The target was a single-stranded DNA-binding protein from Butyricimonas.

Target sequence: MITLEIIGNIGADATIKDINGQKYISFSMANTDTYTTNTGERKETTTWVSCLKKGESSISQYLKKGTQVFVRGSMSINMYDYKGQKTAGINVNVREIFLCSSSKKADPSTSENNNNAPY

Starting nanobody, numbered sequentially along the chain: QVQLQESGGGLVQAGGSLRLSCAASGNTSLFFLMGWYRQAPGKEREFVAAIDYDGDTIYADSVKGRFTISRDNAKNTVYLQMNSLKPEDTAVYYCASIFTDYWGQGTQVTVSS

Here is the predicted structure of the unmutated complex.
């Protein structure tokens, strides 16, 4: 088993399907990492992953474009051709998912104001 | 530029076996949740089996214990092993990428009594 952990933002609203009584949730997300070079130049690296979650979850109603989430799950890589170049697709079967910025929509079960969230 | 190609259909006697294959090419989101569906003449298309990237499977009740779905991620290929075939299994079998709504053209399976 290869496990991936990623914090990032959902790229488009999640799609939900029910297949023979089993619910599935599909979405993509991006992590943007920022670092400063030894010459003071600021650089960004963006990594996209495709996520599939099995099962019902109350979180699914919040999986909208731009929502920040933490995802942990089993990772796999597919190679495919895109515009003449071999491209690696990173895929995650989601085992754990948490909202990172739920302060935008109040959740009665989650009242914690951790850190510097705006009021 | 996504393609799904089924193979392995044919004519078989009741109690026999067939193995269907579905070769997939294209975007990685195509390969997450793959499935088999079937359609008999004059009937609605029905679910047969599905498999995710972890190898977790779902089967329709009518095929449980007789059919086995599997995948080879290195070849981007999904298989349906059909054992103990019955005349009611006669249908066109379609491979599908469930979240992208891409479908193969189908392969005919005919089970004679």
């Amino acid at each position: 088993m290869i496990t991936l952990e990623i914090i990032g933002n959902i790229g488009a609203d999640a799609t939900i399907k029910d297949i023979n009584g089993q619910k599935y949730i599909s979405f993509s997300m991006a992590n943007t990492d920022t670092y400063t070079t030894n010459t003071g130049e600021r650089k960004e690296t963006t990594t996209w992953v495709s996520c599939l979650k099995k099962g019902e979850s109350s979180i699914s109603q919040y999986l909208k474009k731009g929502t920040q989430v933490f995802v942990r799950g089993s990772m796999s890589i597919n190679m495919y051709d895109y515009k003449g170049q071999k491209t690696a697709g990173i895929n995650v079967n989601v085992r754990e998912i948490f909202l990172c910025s739920s302060s935008k929509k109040a959740d009665p079960s989650t009242s914690e104001n951790n850190n510097n969230a705006p009021y | 530029q996504v393609q799904l190609q089924e193979s392995g259909g044919g004519l078989v006697q009741a109690g026999g076996s067939l193995r269907l294959s579905c070769a997939a090419s294209g975007n990685t989101s195509l390969f997450f949740l793959m499935g088999w569906y079937r359609q008999a003449p004059g009937k609605e298309r029905e679910f047969v089996a599905a498999i995710d990237y972890d190898g977790d499977t779902i089967y329709a009740d009518s095929v449980k214990g007789r059919f086995t779905i599997s995948r080879d991620n290195a070849k981007n290929t999904v298989y349906l092993q059909m054992n103990s075939l019955k005349p009611e299994d006669t249908a066109v079998y379609y491979c599908a990428s469930i979240f992208t709504d891409y479908w193969g053209q189908g392969t005919q399976v005919t089970v004679s009594s």

All structures and binding outcomes here were computed, not measured.

## Variant 1

T28->I and L30->N in CDR1 came with Y53->I in CDR2. T28 had rested on target N78, Y80 and G89, and Y53 on S76 and N78, while L30 had no stable contact. The variant was predicted to bind more tightly than the start and became the best design so far. I28 hydrogen-bonded to N78 through its backbone, N30 grazed target S26 and S50, and I53 lay against S76 and N91. No edit could be credited individually.

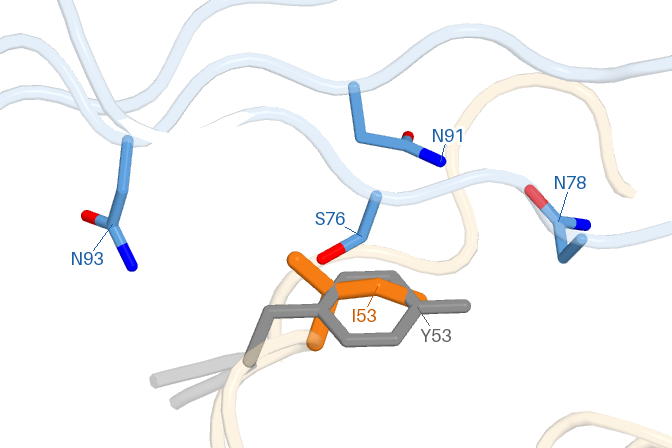
Y53->I near target S76, N78, N91 and N93, with the old side chain gray, the new one orange and target residues blue. Only one of the repeated predictions is pictured each time, with dashes for its possible hydrogen bonds; only those that persist from model to model count as bonds in the text.

## Variant 2

D56->M replaced a CDR2 aspartate that formed a salt bridge with target K54. This was computed to be strongly unfavorable and was dropped. M56 found no lasting partner, and binder D54 lost its hydrogen bond to target S76. A nonpolar side chain probably suited this charged, polar patch poorly.

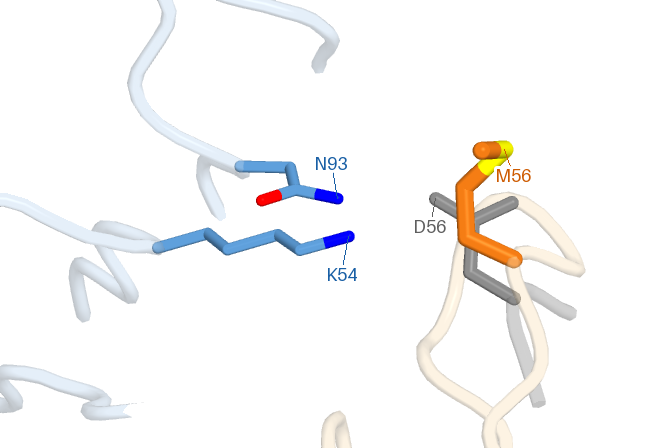
D56->M with target K54 and N93.

## Variant 3

S29->N, Y59->Q and F99->I touched all three CDRs. The backbones of S29 and Y59 had bonded to target S50 and N20, respectively, and F99 had packed against T15, K17, Y24, S26 and L52. The combination was predicted to weaken binding and was discarded. Q59 kept its bond, but N29 only brushed S50 and I99 reached just S26. Losing the ring's broad coverage was one plausible cause.

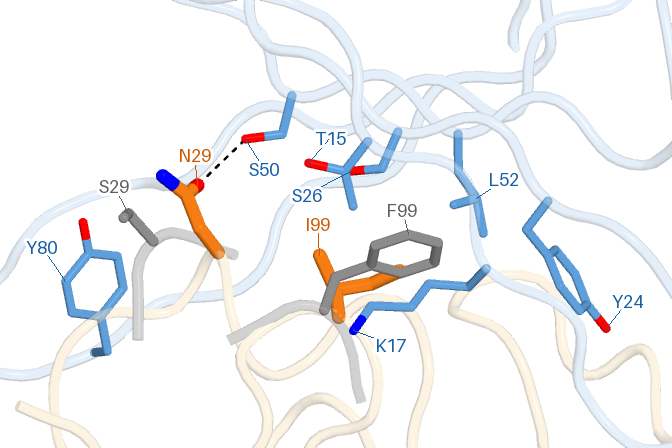
F99->I and S29->N with target T15, K17, Y24, S26, S50 and L52.

## Variant 4

F99->L alone altered the CDR3 ring spanning target T15, K17, Y24, S26 and L52. The edit was predicted to be harmful, so F99 stayed. Leucine reached only K17 and S26, suggesting that a hydrophobic side chain also needed the ring's size and flat shape here.

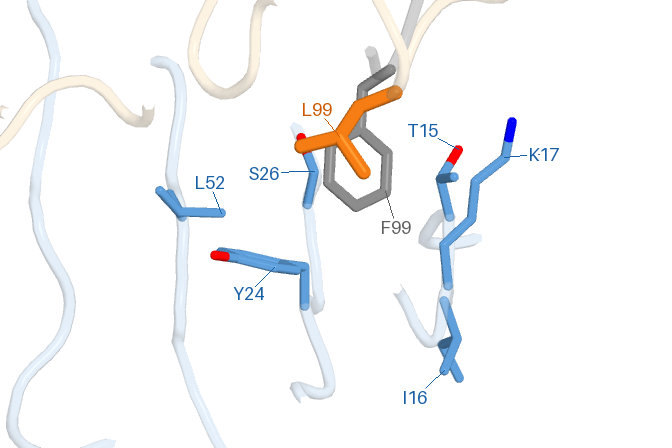
F99->L with target T15, K17, Y24, S26 and L52.

## Variant 5

This variant combined I28->P, F32->Y and D56->N. I28 had contacted target N78 and Y80, F32 had covered S50 to L52 and N91 to N93, and D56 had paired with K54. It was predicted to bind far more weakly and was set aside. P28, lacking a backbone NH, lost the N78 bond. Y32 bonded to the backbone of V92 and N93 but left S50, and neither N56 nor binder D52 paired with K54. Any of these changes could have contributed.

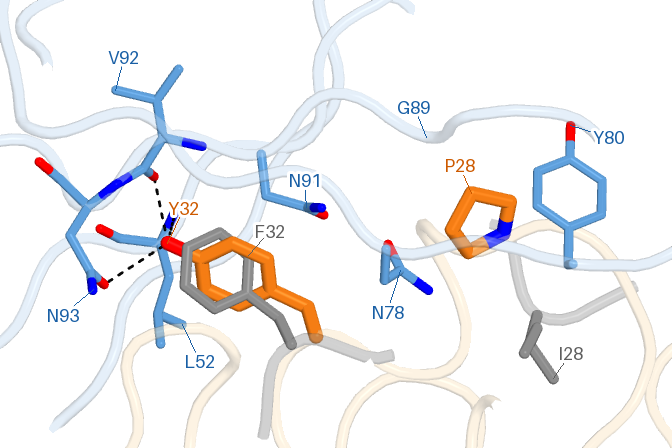
F32->Y and I28->P with target L52, N78, Y80, N91, V92 and N93.

## Variant 6

N27->W put a large aromatic group where a CDR1 asparagine had touched target Y82. It was computed to be unfavorable and was not kept. W27 lay against both Y80 and Y82, but binder I28 lost its backbone bond to target N78, so the added bulk may have shifted the loop.

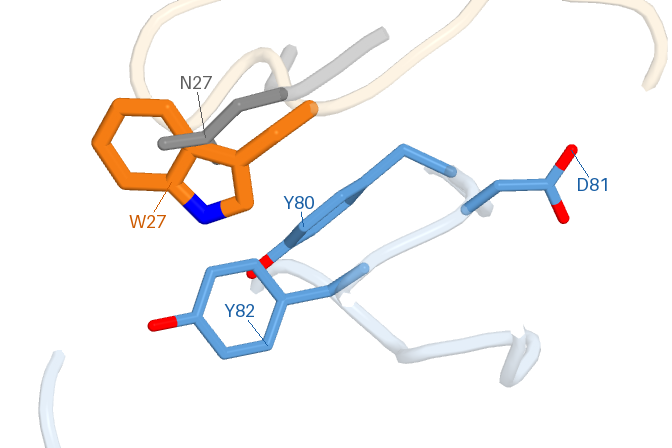
N27->W with target Y80 and Y82.

## Variant 7

F32->Y, now alone, added a hydroxyl to the ring covering target S50 to L52 and N91 to N93. The edit was predicted to weaken binding, and F32 remained. Y32 bonded to the backbone of V92 and N93 but left S50 and C51, while binder D52 lost its bond to N93. Accommodating the hydroxyl apparently cost more than its bonds returned.

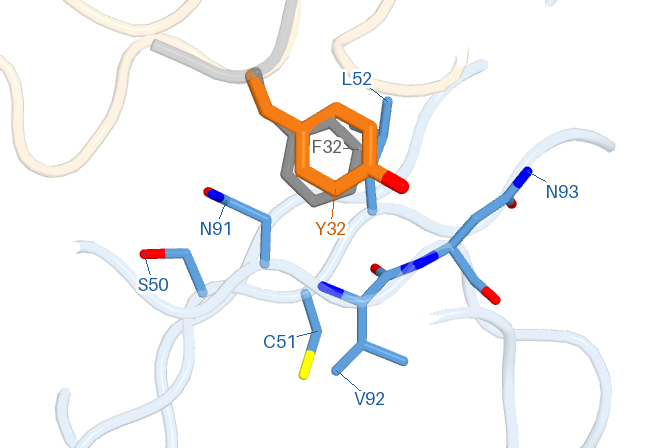
F32->Y with target S50, C51, L52 and N91 to N93.

## Variant 8

I28->L moved the branch point of a residue that packed on target Y80 and made a backbone bond to N78. Predicted to be helpful, it gave the new best design so far. L28 kept those contacts, so any explanation probably lay nearby: binder Q1 bonded to target Y82, N30 bonded to S50, and the S29 backbone switched from S50 to Y80.

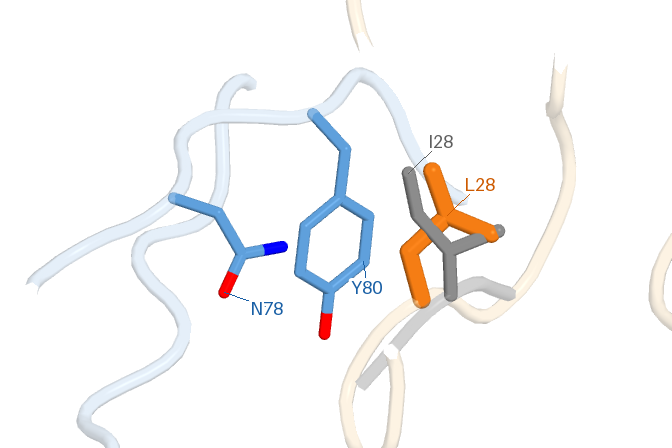
I28->L with target N78 and Y80.

## Variant 9

L28->I, F32->V and Y59->T came together. L28 had contacted target N78 and Y80, F32 the stretches S50 to L52 and N91 to N93, and the Y59 backbone N20. The set was predicted to strengthen binding, and all three edits were carried forward. I28 and T59 preserved those contacts, V32 touched only S50, L52 and N91, and binder N27 gained a bond to Y80. The smaller valine may have let CDR1 settle differently, but its effect was not isolated.

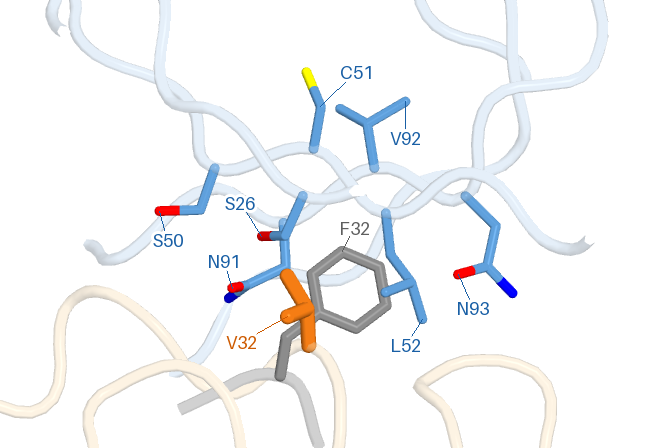
F32->V with target S50 to L52 and N91 to N93.

## Variant 10

The edits were V32->Y, L33->I and I53->S. V32 had touched target S50, L52 and N91, L33 had touched Y24 and L52, and I53 by now covered M75, S76 and N91 to N93. The variant was computed to be highly unfavorable and was dropped. I33 added contact with I19, but Y32 had no stable partner and S53 made only a bond to N93. Lost packing at 32 and 53 was the likely cost.

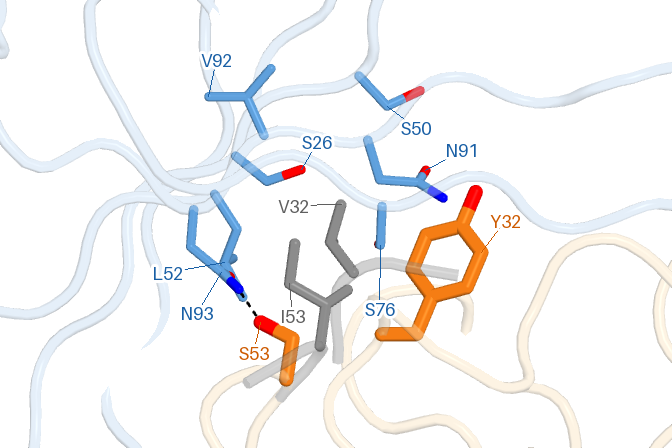
V32->Y and I53->S with target S50, L52, S76 and N91 to N93.

## Variant 11

I53->P, I58->T and F99->Y changed three hydrophobic residues. I53 had covered target M75, S76 and N91 to N93, I58 had lain on I19, Q22 and Y24, and F99 on the patch around K17 and S26. Together they were predicted to be very harmful, and none was kept. Y99 retained the ring's contacts and added bonds to the backbone of K17 and Y24. P53 touched only N91 and T58 only bonded to N20, making CDR2 the likelier source of the loss.

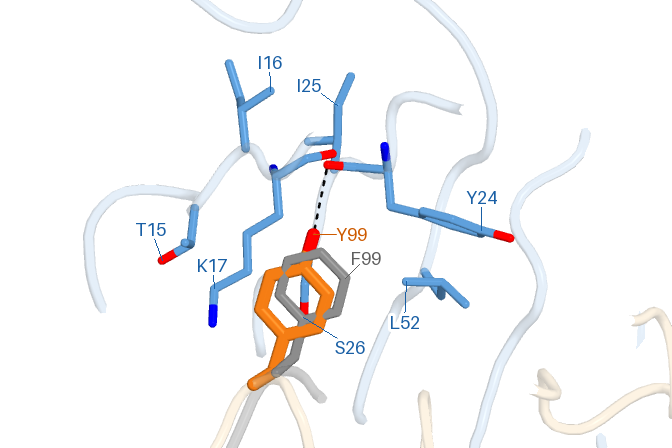
F99->Y with target T15, K17, Y24, S26 and L52.

## Variant 12

F31->L replaced a CDR1 residue whose only stable contact was a backbone bond to target N91. The variant was predicted to bind more tightly and became the best design so far. L31 kept that bond, and both it and binder I28 now packed on target N78, suggesting that leucine fitted better than the ring. The gain came despite losing the salt bridge from binder D56 to target K54.

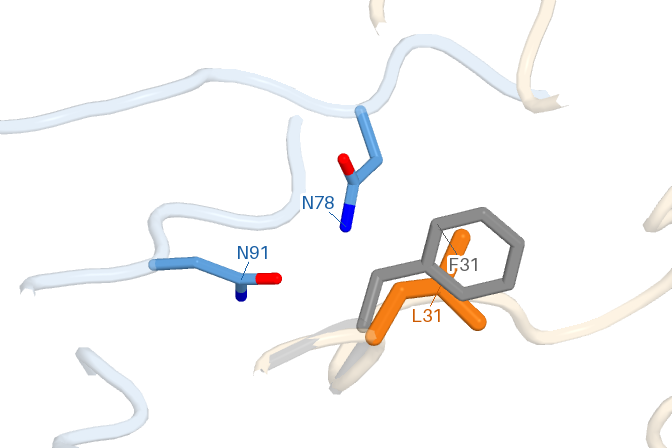
F31->L with target N78 and N91.

## Variant 13

S29->D, I58->T and F99->L were combined. S29 had contacted target Y80 and N91, I58 had rested on I19, Q22 and Y24, and F99 on its patch around K17 and S26. The set was predicted to weaken binding greatly and was discarded. The variant could not be placed reliably on the target, so contacts offered no explanation, though F99->L had already been unfavorable alone.

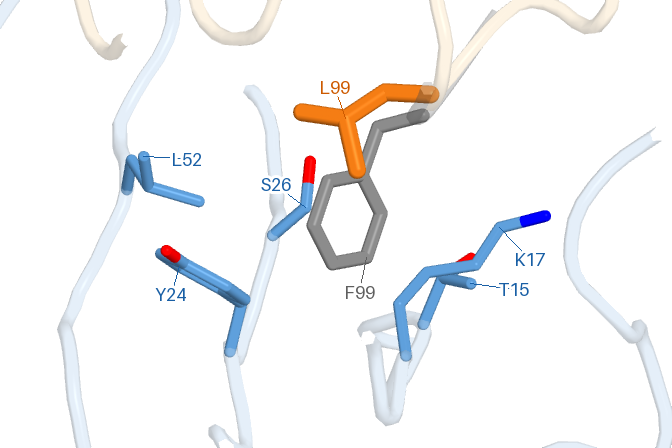
F99->L with target T15, K17, Y24, S26 and L52.

## Variant 14

I53->H put a polar ring where isoleucine had packed on target M75, S76 and N91 to N93. It was predicted to be harmful, and I53 stayed. H53 kept those contacts and added bonds to S76 and N93. However, binder I28 and L31 stopped packing on target N78 and S29 lost its N91 bond, so histidine may have displaced the neighboring CDR1.

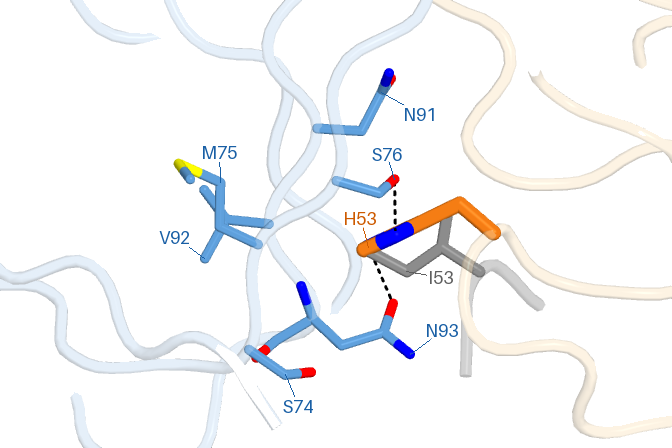
I53->H with target M75, S76 and N91 to N93.

## Variant 15

L31->M, L33->N and F99->I were made together. L31 had contacted target N78 and N91, while L33 and F99 had both leaned on Y24 and L52. The result was computed to be strongly unfavorable and was not carried forward. No dependable binding arrangement emerged, and weakening both supports on Y24 and L52 was only a possible explanation.

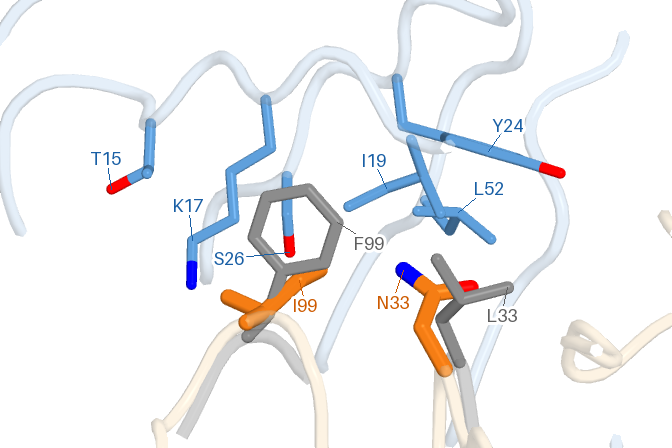
F99->I and L33->N, overlaid on the earlier design's pose, with target K17, I19, Y24, S26 and L52.

## Variant 16

F99->Q substituted a flexible amide for the ring on target T15, K17, Y24, S26 and L52. The variant was predicted to bind much more weakly and was dropped. Q99 hydrogen-bonded to K17, S26 and the C51 backbone but packed only on L52. Polar bonds apparently could not replace the broad aromatic surface.

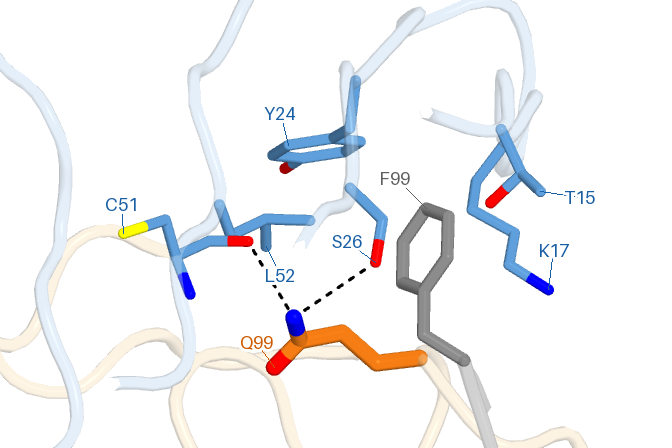
F99->Q with target T15, K17, Y24, S26, C51 and L52.

## Variant 17

I53->E introduced a charge where isoleucine had covered target M75, S76 and N91 to N93. It was predicted to be very harmful and was not kept. E53 bonded to S76 but packed only on N91, and CDR1 lost the same contacts as with histidine. The site probably favored a compact nonpolar group over a carboxylate.

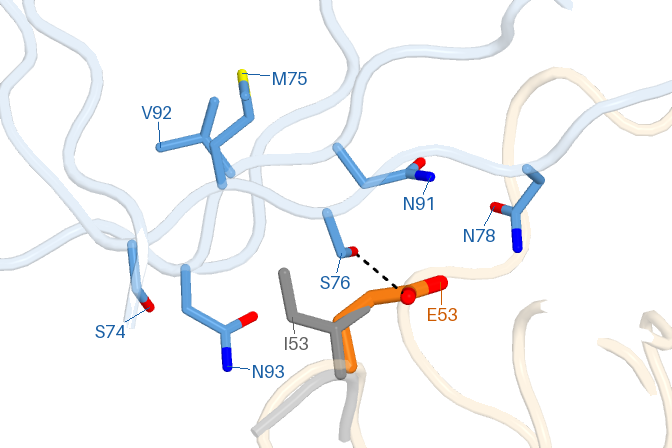
I53->E with target M75, S76 and N91 to N93.

## Overall best design

Variant 12 was the overall best, with a confidently modelled interface, and was predicted to bind far more tightly than the start. It carried T28->I, L30->N, F31->L, F32->V, Y53->I and Y59->T.

Final sequence: QVQLQESGGGLVQAGGSLRLSCAASGNISNLVLMGWYRQAPGKEREFVAAIDIDGDTITADSVKGRFTISRDNAKNTVYLQMNSLKPEDTAVYYCASIFTDYWGQGTQVTVSS

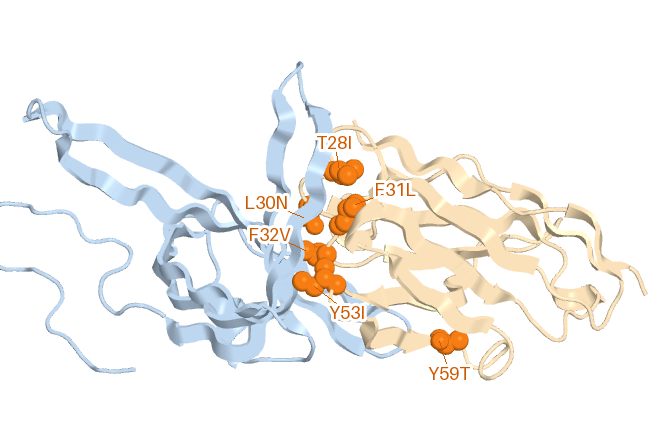
The final complex, with the target pale blue, the binder pale orange and side chains differing from the start as orange spheres.

## What the target wanted

The predictions favored hydrophobic side chains lying across the target's strands. Binder position 99 needed an aromatic ring over target T15, K17, Y24, S26 and L52. Leucine and glutamine fared worse than phenylalanine there, while tyrosine and isoleucine were never tested alone. Binder L33 and I58 also rested on target Y24. At 53, isoleucine against target M75, S76 and N91 to N93 beat histidine and glutamate.

In CDR1, the predictions favored modest aliphatic residues: isoleucine or leucine at 28 against target Y80, leucine at 31 against N78 and, on less direct evidence, valine at 32. Backbone bonds from binder 28, 29, 31, 59 and 98 to target N78, N91, N20 and K17 accompanied this packing. Binder D52 and D54 bonded to target N93, and D101 paired with K17. Aspartate beat methionine at 56, although its salt bridge did not persist.

The predictions argued against tryptophan at 27, tyrosine at 32, and gaining hydrogen bonds at the expense of packing at 53 or 99.